# Side-chain replacements in a minibinder against a Campylobacterales cofactor biosynthesis protein

The target is a dinitrogenase iron-molybdenum cofactor biosynthesis domain-containing protein from Campylobacterales, possibly a single domain of it. The binder is a helical minibinder of 83 residues.

Target sequence: MKIVTFNELDASFIDDKHTVEHFQSGCSGDAQVVIMDIDTIFDFEENKGTVCADKYISVAVIDDDGDYEAFKNFGIDAWVKAEDLKDLNSLLNLIEKRSLS

Starting design: NNLSPEEQVDLFIETAFSIAKELRSNPKISNKELLISRSKFRDFSSYVFSNLEKNPEVHKKHYRTLKRLYIKIIKRFEKALSQ

Predicted structure:
Amino acid sequence: MKIVTFNELDASFIDDKHTVEHFQSGCSGDAQVVIMDIDTIFDFEENKGTVCADKYISVAVIDDDGDYEAFKNFGIDAWVKAEDLKDLNSLLNLIEKRSLS
Amino acid sequence: NNLSPEEQVDLFIETAFSIAKELRSNPKISNKELLISRSKFRDFSSYVFSNLEKNPEVHKKHYRTLKRLYIKIIKRFEKALSQ
Repeated sequence: MKIVTFNELDASFIDDKHTVEHFQSGCSGDAQVVIMDIDTIFDFEENKGTVCADKYISVAVIDDDGDYEAFKNFGIDAWVKAEDLKDLNSLLNLIEKRSLS
Repeated sequence: NNLSPEEQVDLFIETAFSIAKELRSNPKISNKELLISRSKFRDFSSYVFSNLEKNPEVHKKHYRTLKRLYIKIIKRFEKALSQ
């Protein structure tokens, strides 16, 4: 999948079958998955129209329980706790399967 | 105001996102209007944070998130005022 990260995320958490870009500049505007945290949520909201494909899945990295409440209010599609980033690939595989159907 | 602490947290989050959207979508906001809006947001934020201190469970759950959002909104006001 084409993935754009707004937050600082170690590329080792994401399987190399995916194309991963950090948002700063040069994004192609066809992201199928976007990843963010509470520190970058406004960067996502401001830029989703130019970064994301027509159909995309938003994923939030959660540091604190309160982050969940913020993301819930704005309709984020999925989340993973920062301490559980080793499970990120399992979530991405589920998203890829559902987006193909 | 009879808002519960959790309702005040929800209102703060909604307000922060509304301000971020307005600052992005309306680049012609005057410096006078920006200063008034920032002052109102700072006063509202002080009210919310003061109430969190009175409710330890809500404070523990939400303080870091709200503080991070507050800082982001203040930075966006400063960016808009510097143009």

The site on the target combines helices and loops, from Ile38 to Glu46 and from Asp63 to Phe74, and mixes acidic with hydrophobic side chains. The binder faces it with helices 1 and 3.

All structures and outcomes are computed rather than measured, with each effect drawn from a comparison of predicted interfaces. Each step modifies the best design so far, called the reference, and is judged against it.

## Alanine in place of Arg76

Alanine in place of the binder's Arg76 is predicted to be unfavorable. In the reference, this helix 3 arginine lies against target Phe42 and forms salt bridges with target Asp43 and Glu46. Alanine has neither the reach nor the charge for this, which may be why the variant yields no reliable complex. Arg76 stays.

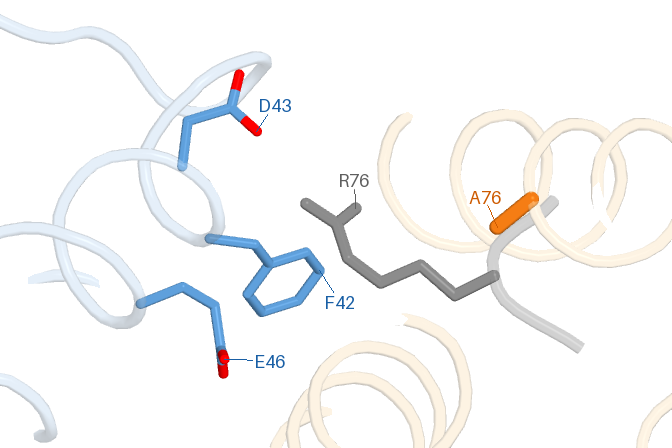
Alanine (orange) in place of binder Arg76 (gray), with target Phe42, Asp43 and Glu46 (blue). In every panel, a dashed line is a polar contact in that particular model; only those that persist from model to model count as bonds in the text.

## Tyrosine in place of Lys61, proline in place of Arg68

With tyrosine at binder position 61 and proline at 68, predicted binding falls. Lys61 makes a backbone hydrogen bond to target Gly66, while Arg68 rests on target Ile38 and pairs with Asp39, Asp63 and Asp64. The variant cannot be placed with confidence. Proline removes a charge and could distort helix 3, but its effect is not separable from that of tyrosine. Neither is kept.

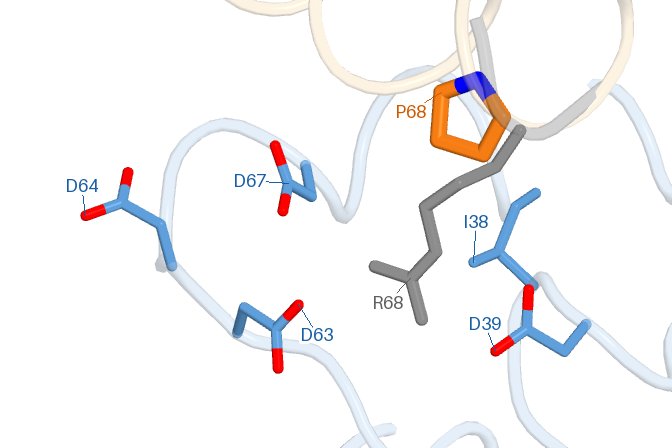
Proline in place of binder Arg68, with target Ile38, Asp39, Asp63, Asp64 and Asp67.

## Lysine in place of Arg68

Lysine in place of the binder's Arg68 makes little difference to modelled complex formation. It still rests on target Ile38, and its salt bridges go to Asp64 and Asp67. This cluster of aspartates appears to accept either long, positive side chain. The reference is unchanged.

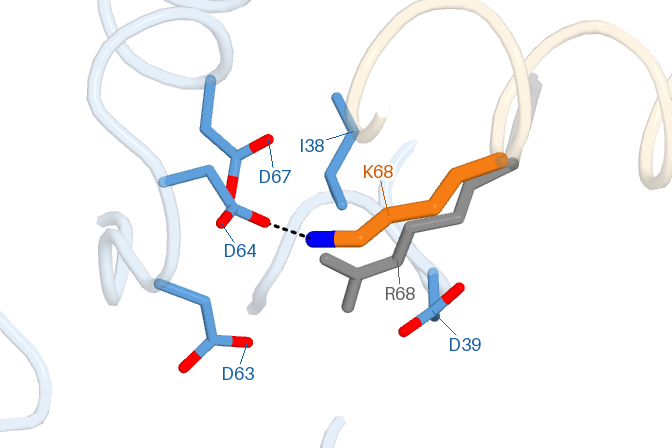
Lysine in place of binder Arg68, with target Ile38, Asp39, Asp63, Asp64 and Asp67.

## Isoleucine in place of Asp10

With isoleucine in place of the binder's Asp10, predicted affinity is neither gained nor lost. The aspartate, on helix 1, sits near the like charge of target Glu69, whereas isoleucine only grazes that residue. Removing the repulsion without adding a substantial contact seems to achieve little, and Asp10 remains.

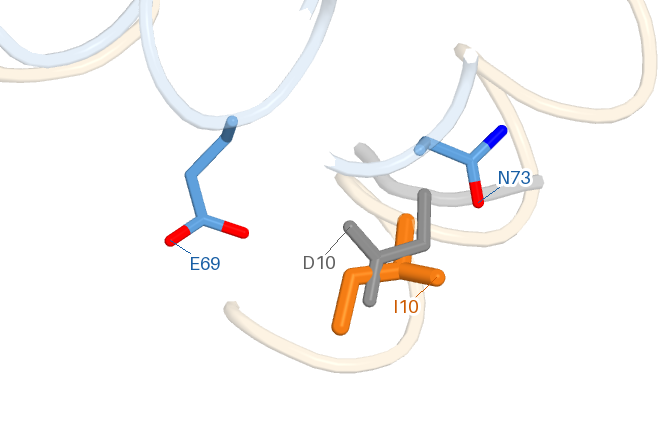
Isoleucine in place of binder Asp10, with target Glu69 and Asn73.

## Asparagine in place of Thr65, isoleucine in place of Arg76

The variant with asparagine at 65 and isoleucine at 76 is expected to bind less avidly than the reference. Binder Thr65 fits against target Ile38 and Gly66 and hydrogen-bonds to the backbone and side chain of Asp67. Asparagine may fit this spot poorly, and isoleucine cannot form the salt bridges of Arg76. No dependable complex emerges, either replacement could be responsible, and both are dropped.

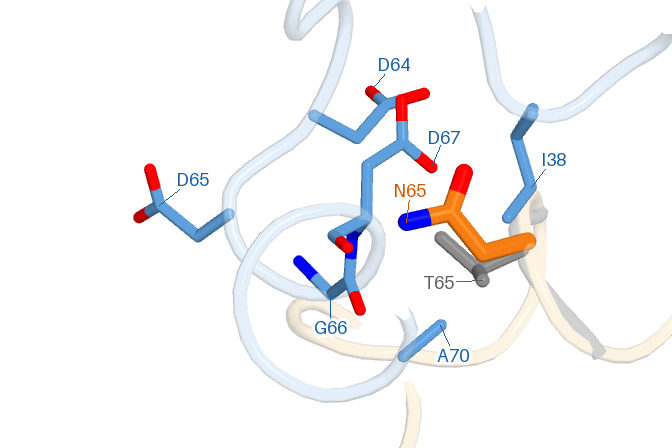
Asparagine in place of binder Thr65, laid onto the earlier design's pose, with target Ile38, Gly66 and Asp67.

## Glutamine in place of Lys72

Glutamine in place of the binder's Lys72 is predicted to be strongly favorable. Both side chains extend from helix 3 to target Asp39 and Phe42, but the hydrogen bond moves from the backbone of Asp39 to that of Ile38. Binder Ile13 also gains contact with target Glu69, and binder Arg68 a salt bridge with target Asp37. A neutral amide may match the backbone of this loop better than lysine does, despite the acidic surroundings. The variant becomes the reference.

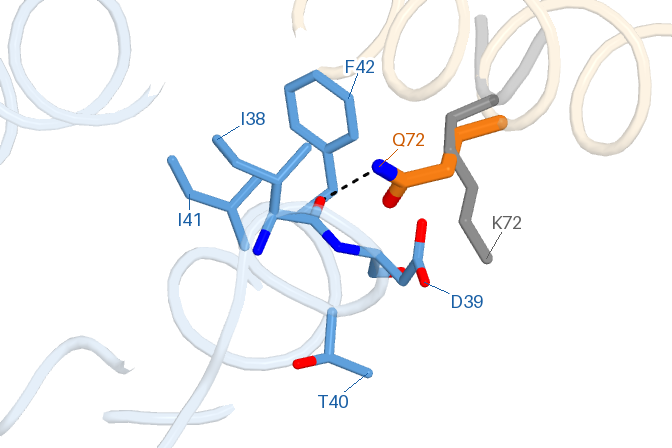
Glutamine in place of binder Lys72, with target Ile38 through Phe42.

## Alanine in place of Ile13

With alanine in place of the binder's Ile13, computed binding falls. Isoleucine covers target Glu69 and Ala70 from helix 1, while alanine merely brushes Asn73 and Phe74. The bridge from binder Arg68 to target Asp37 also disappears. Lost nonpolar contact is a likely cause, and Ile13 is retained.

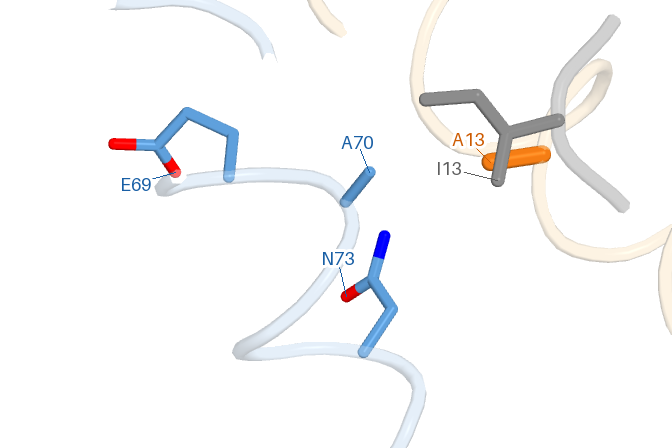
Alanine in place of binder Ile13, with target Glu69, Ala70 and Asn73.

## Glutamate in place of Asp10

Glutamate in place of the binder's Asp10 has no clear consequence for predicted complex formation. The longer side chain still holds a negative charge near target Glu69, so the chemistry is much the same. It is not carried forward.

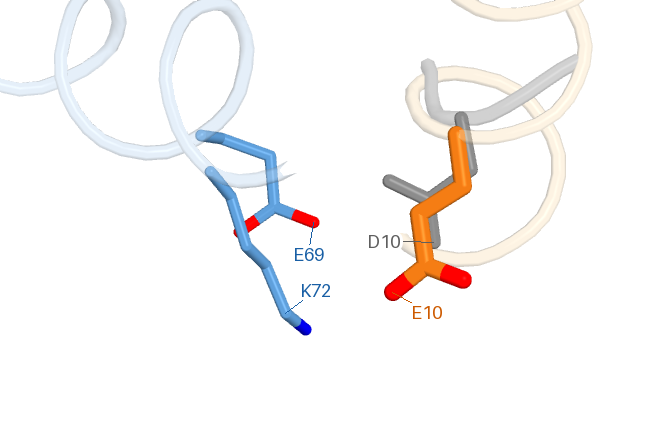
Glutamate in place of binder Asp10, with the target's Glu69 and Lys72.

## Methionine in place of Ile13

Methionine in place of the binder's Ile13 leaves modelled affinity about level. It keeps the contact with target Ala70 but not Glu69, and binder Arg68 loses its bridge to target Asp37 and its packing against Asp63. Methionine plausibly supplies enough nonpolar bulk where alanine does not. The reference stands.

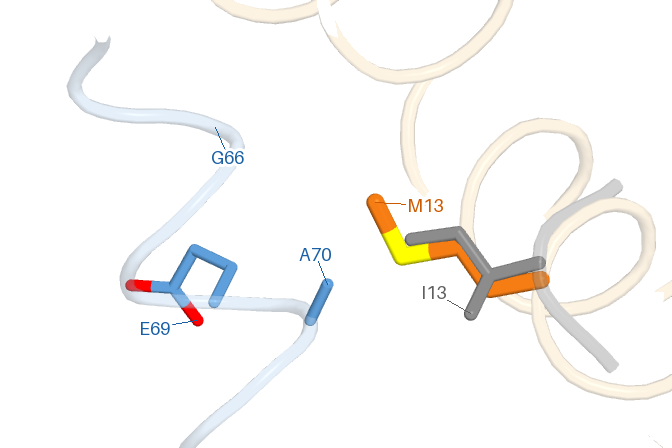
Methionine in place of binder Ile13, with target Gly66, Glu69 and Ala70.

## Histidine in place of Arg24

The variant with histidine in place of Arg24 is expected to bind more avidly than the reference. The arginine, on helix 1, leans on target Glu46 without forming a salt bridge. Histidine preserves that contact and adds a hydrogen bond to the Glu46 backbone, which may account for the gain. His24 joins Gln72 in the reference.

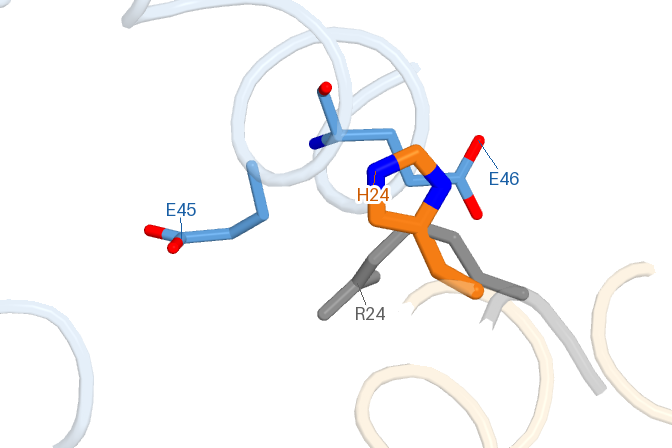
Histidine in place of binder Arg24, with target Glu45 and Glu46.

## Lysine in place of Arg76

Lysine in place of the binder's Arg76 is computed to be unfavorable. It still meets target Phe42 and pairs with Glu46, but no longer with Asp43. Binder His24 also loses its hydrogen bond, and binder Arg68 a bridge to target Asp67. Charge alone seems insufficient here, probably because arginine's broad guanidinium group spans neighboring carboxylates more readily. Arg76 stays.

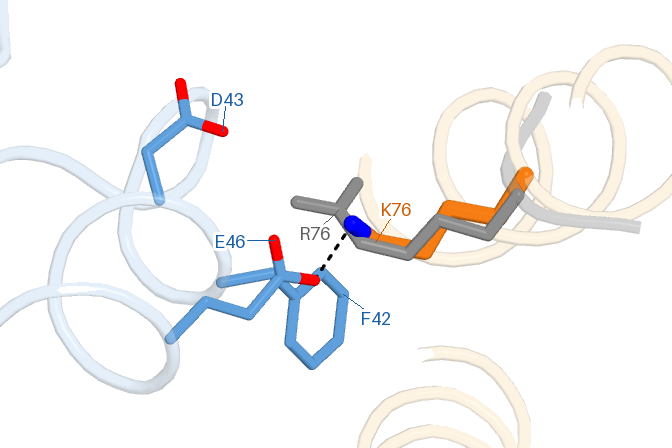
Lysine in place of binder Arg76, with target Phe42, Asp43 and Glu46.

## Aspartate in place of Phe17, histidine in place of Gln72

With aspartate at binder position 17 and histidine at 72, predicted binding falls sharply. Phe17, on helix 1, nestles against target Phe42 and Phe74. Aspartate keeps only the latter contact and brings a like charge near target Glu45. His72 hydrogen-bonds to target Asp39 instead of the Ile38 backbone. Nearby contacts shift too, and binder Arg68 loses bridges to target Asp37 and Asp67. A charge in an aromatic patch is plausibly costly, but the effects cannot be separated. Neither replacement is kept.

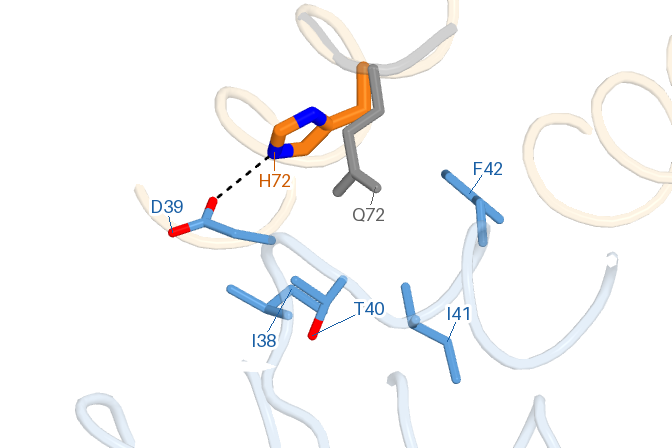
Histidine in place of binder Gln72, with target Ile38 through Phe42.

## Methionine in place of Ile73

Methionine in place of the binder's Ile73 brings a large loss in modelled complex formation. Either residue touches target Phe42 from helix 3. Binder Arg68 loses its bridges to target Asp37 and Asp67, while binder Ile13 gains contact with target Asn73. These changes do not readily explain so large an effect, although isoleucine's compact, branched shape may matter. Ile73 remains.

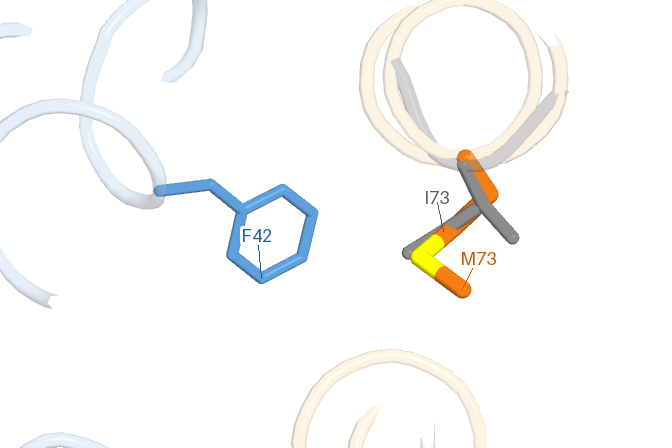
Methionine in place of binder Ile73, with target Phe42.

## Histidine in place of Gln72, isoleucine in place of Arg76

As a result of histidine at binder position 72 and isoleucine at 76, much predicted affinity is lost. The original residues bond to the backbone of target Ile38 and pair with target Asp43 and Glu46, respectively, and the variant has no trustworthy binding geometry to compare. The loss agrees with the other variants lacking Arg76, though histidine may contribute. The reference is unchanged.

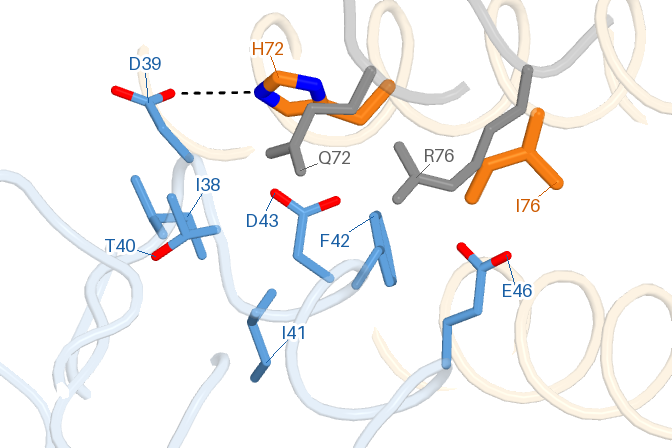
Histidine and isoleucine in place of binder Gln72 and Arg76, with target Ile38 through Asp43 and Glu46.

## Threonine in place of Phe17

The variant with threonine in place of Phe17 is expected to bind less avidly than the reference. Threonine reaches target Phe74 but not Phe42. Among other shifts, binder Ile13 leaves target Glu69, and binder Arg64 gains a bridge to target Asp63. Threonine is probably too small to fill the space between the aromatic rings, and Phe17 is retained.

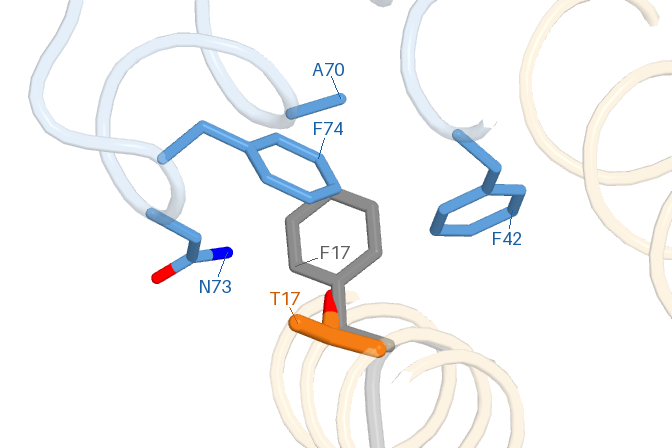
Threonine in place of binder Phe17, with target Phe42, Ala70, Asn73 and Phe74.

## Methionine in place of Phe17

Methionine in place of the binder's Phe17 has essentially no predicted effect. It contacts target Phe42 and Phe74, as phenylalanine does, and also Glu45. Binder Ile13 and Leu69 gain contact with target Phe74. This suggests that size and hydrophobicity matter more here than aromaticity. The reference keeps Phe17.

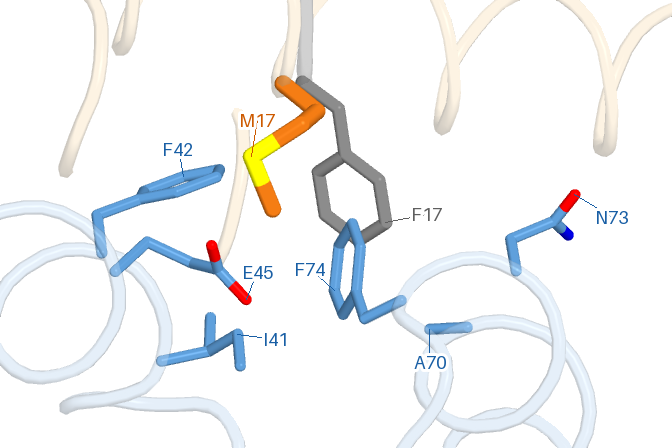
Methionine in place of binder Phe17, with target Ile41, Phe42, Glu45 and Phe74.

## Histidine in place of Asp10, phenylalanine in place of Ile13

With histidine at binder position 10 and phenylalanine at 13, computed binding rises. His10 exchanges the like-charge approach to target Glu69 for a hydrogen bond to Asn73. Phe13 keeps target Glu69 and Ala70 covered and extends over Asn73 and Phe74, and binder Leu69 also reaches Phe74. The new bond, the broader packing or both could underlie the gain. The bridge from binder Arg68 to target Asp37 is lost here too, so it appears dispensable. Both replacements enter the reference.

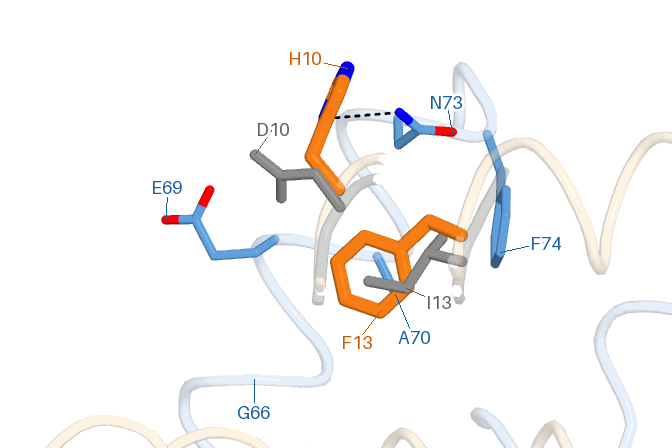
Histidine and phenylalanine in place of binder Asp10 and Ile13, with target Glu69, Ala70, Asn73 and Phe74.

## Lysine in place of Ala20

Lysine in place of the binder's Ala20 leads to a loss in predicted complex formation. Alanine, on helix 1, sits against target Phe42, and lysine additionally touches Glu46 without forming a salt bridge. Binder Arg68 gives up its bridges to target Asp63 and Asp64, while binder Arg64 gains bridges to Asp63 and Asp67. The longer side chain may crowd Phe42 and nudge the binder out of position. Ala20 stays.

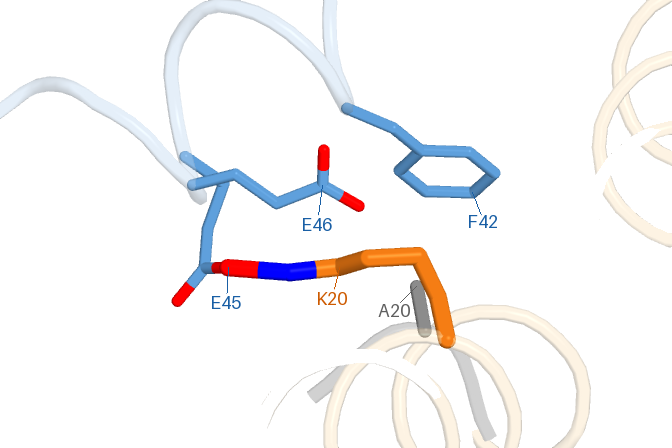
Lysine in place of binder Ala20, with target Phe42, Glu45 and Glu46.

## The final design and what the target wants

The best design overall carries His10, Phe13, His24 and Gln72. Its interface is modelled with confidence, and it is predicted to bind far better than the starting design.

Final design: NNLSPEEQVHLFFETAFSIAKELHSNPKISNKELLISRSKFRDFSSYVFSNLEKNPEVHKKHYRTLKRLYIQIIKRFEKALSQ

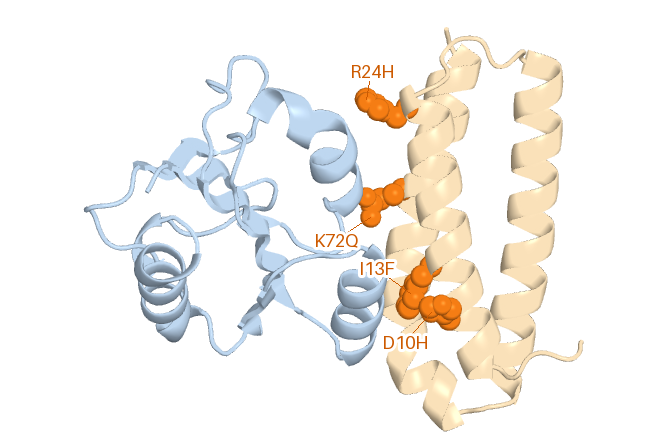
The final complex, with the target in pale blue, the binder in pale orange and the side chains that differ from the start as orange spheres.

The predictions favor a close hydrophobic fit over target Ile38, Phe42, Ala70 and Phe74. On the binder, this means sizeable nonpolar residues at 13 and 17, alanine at 20 and isoleucine at 73, alongside the untested Leu69.

Around that patch, they favor positive side chains that pair with the target's acids: arginine at binder position 76, and arginine or lysine at 68. At 72 and 24, glutamine and histidine, which hydrogen-bond to the backbone of target Ile38 and Glu46, fare better than the original positive residues. Binder His10 is favored together with Phe13, though neither is tested alone. Binder Lys61, His62, Arg64 and Thr65 complete the interface, but their individual contributions are unresolved.

The predictions disfavor shrinking binder positions 13 or 17, lysine at 20, methionine at 73 and every tested replacement of Arg76. Aspartate at 17, tyrosine at 61, asparagine at 65, proline at 68 and histidine at 72 appear only in unfavorable pairs, so the case against each is less certain.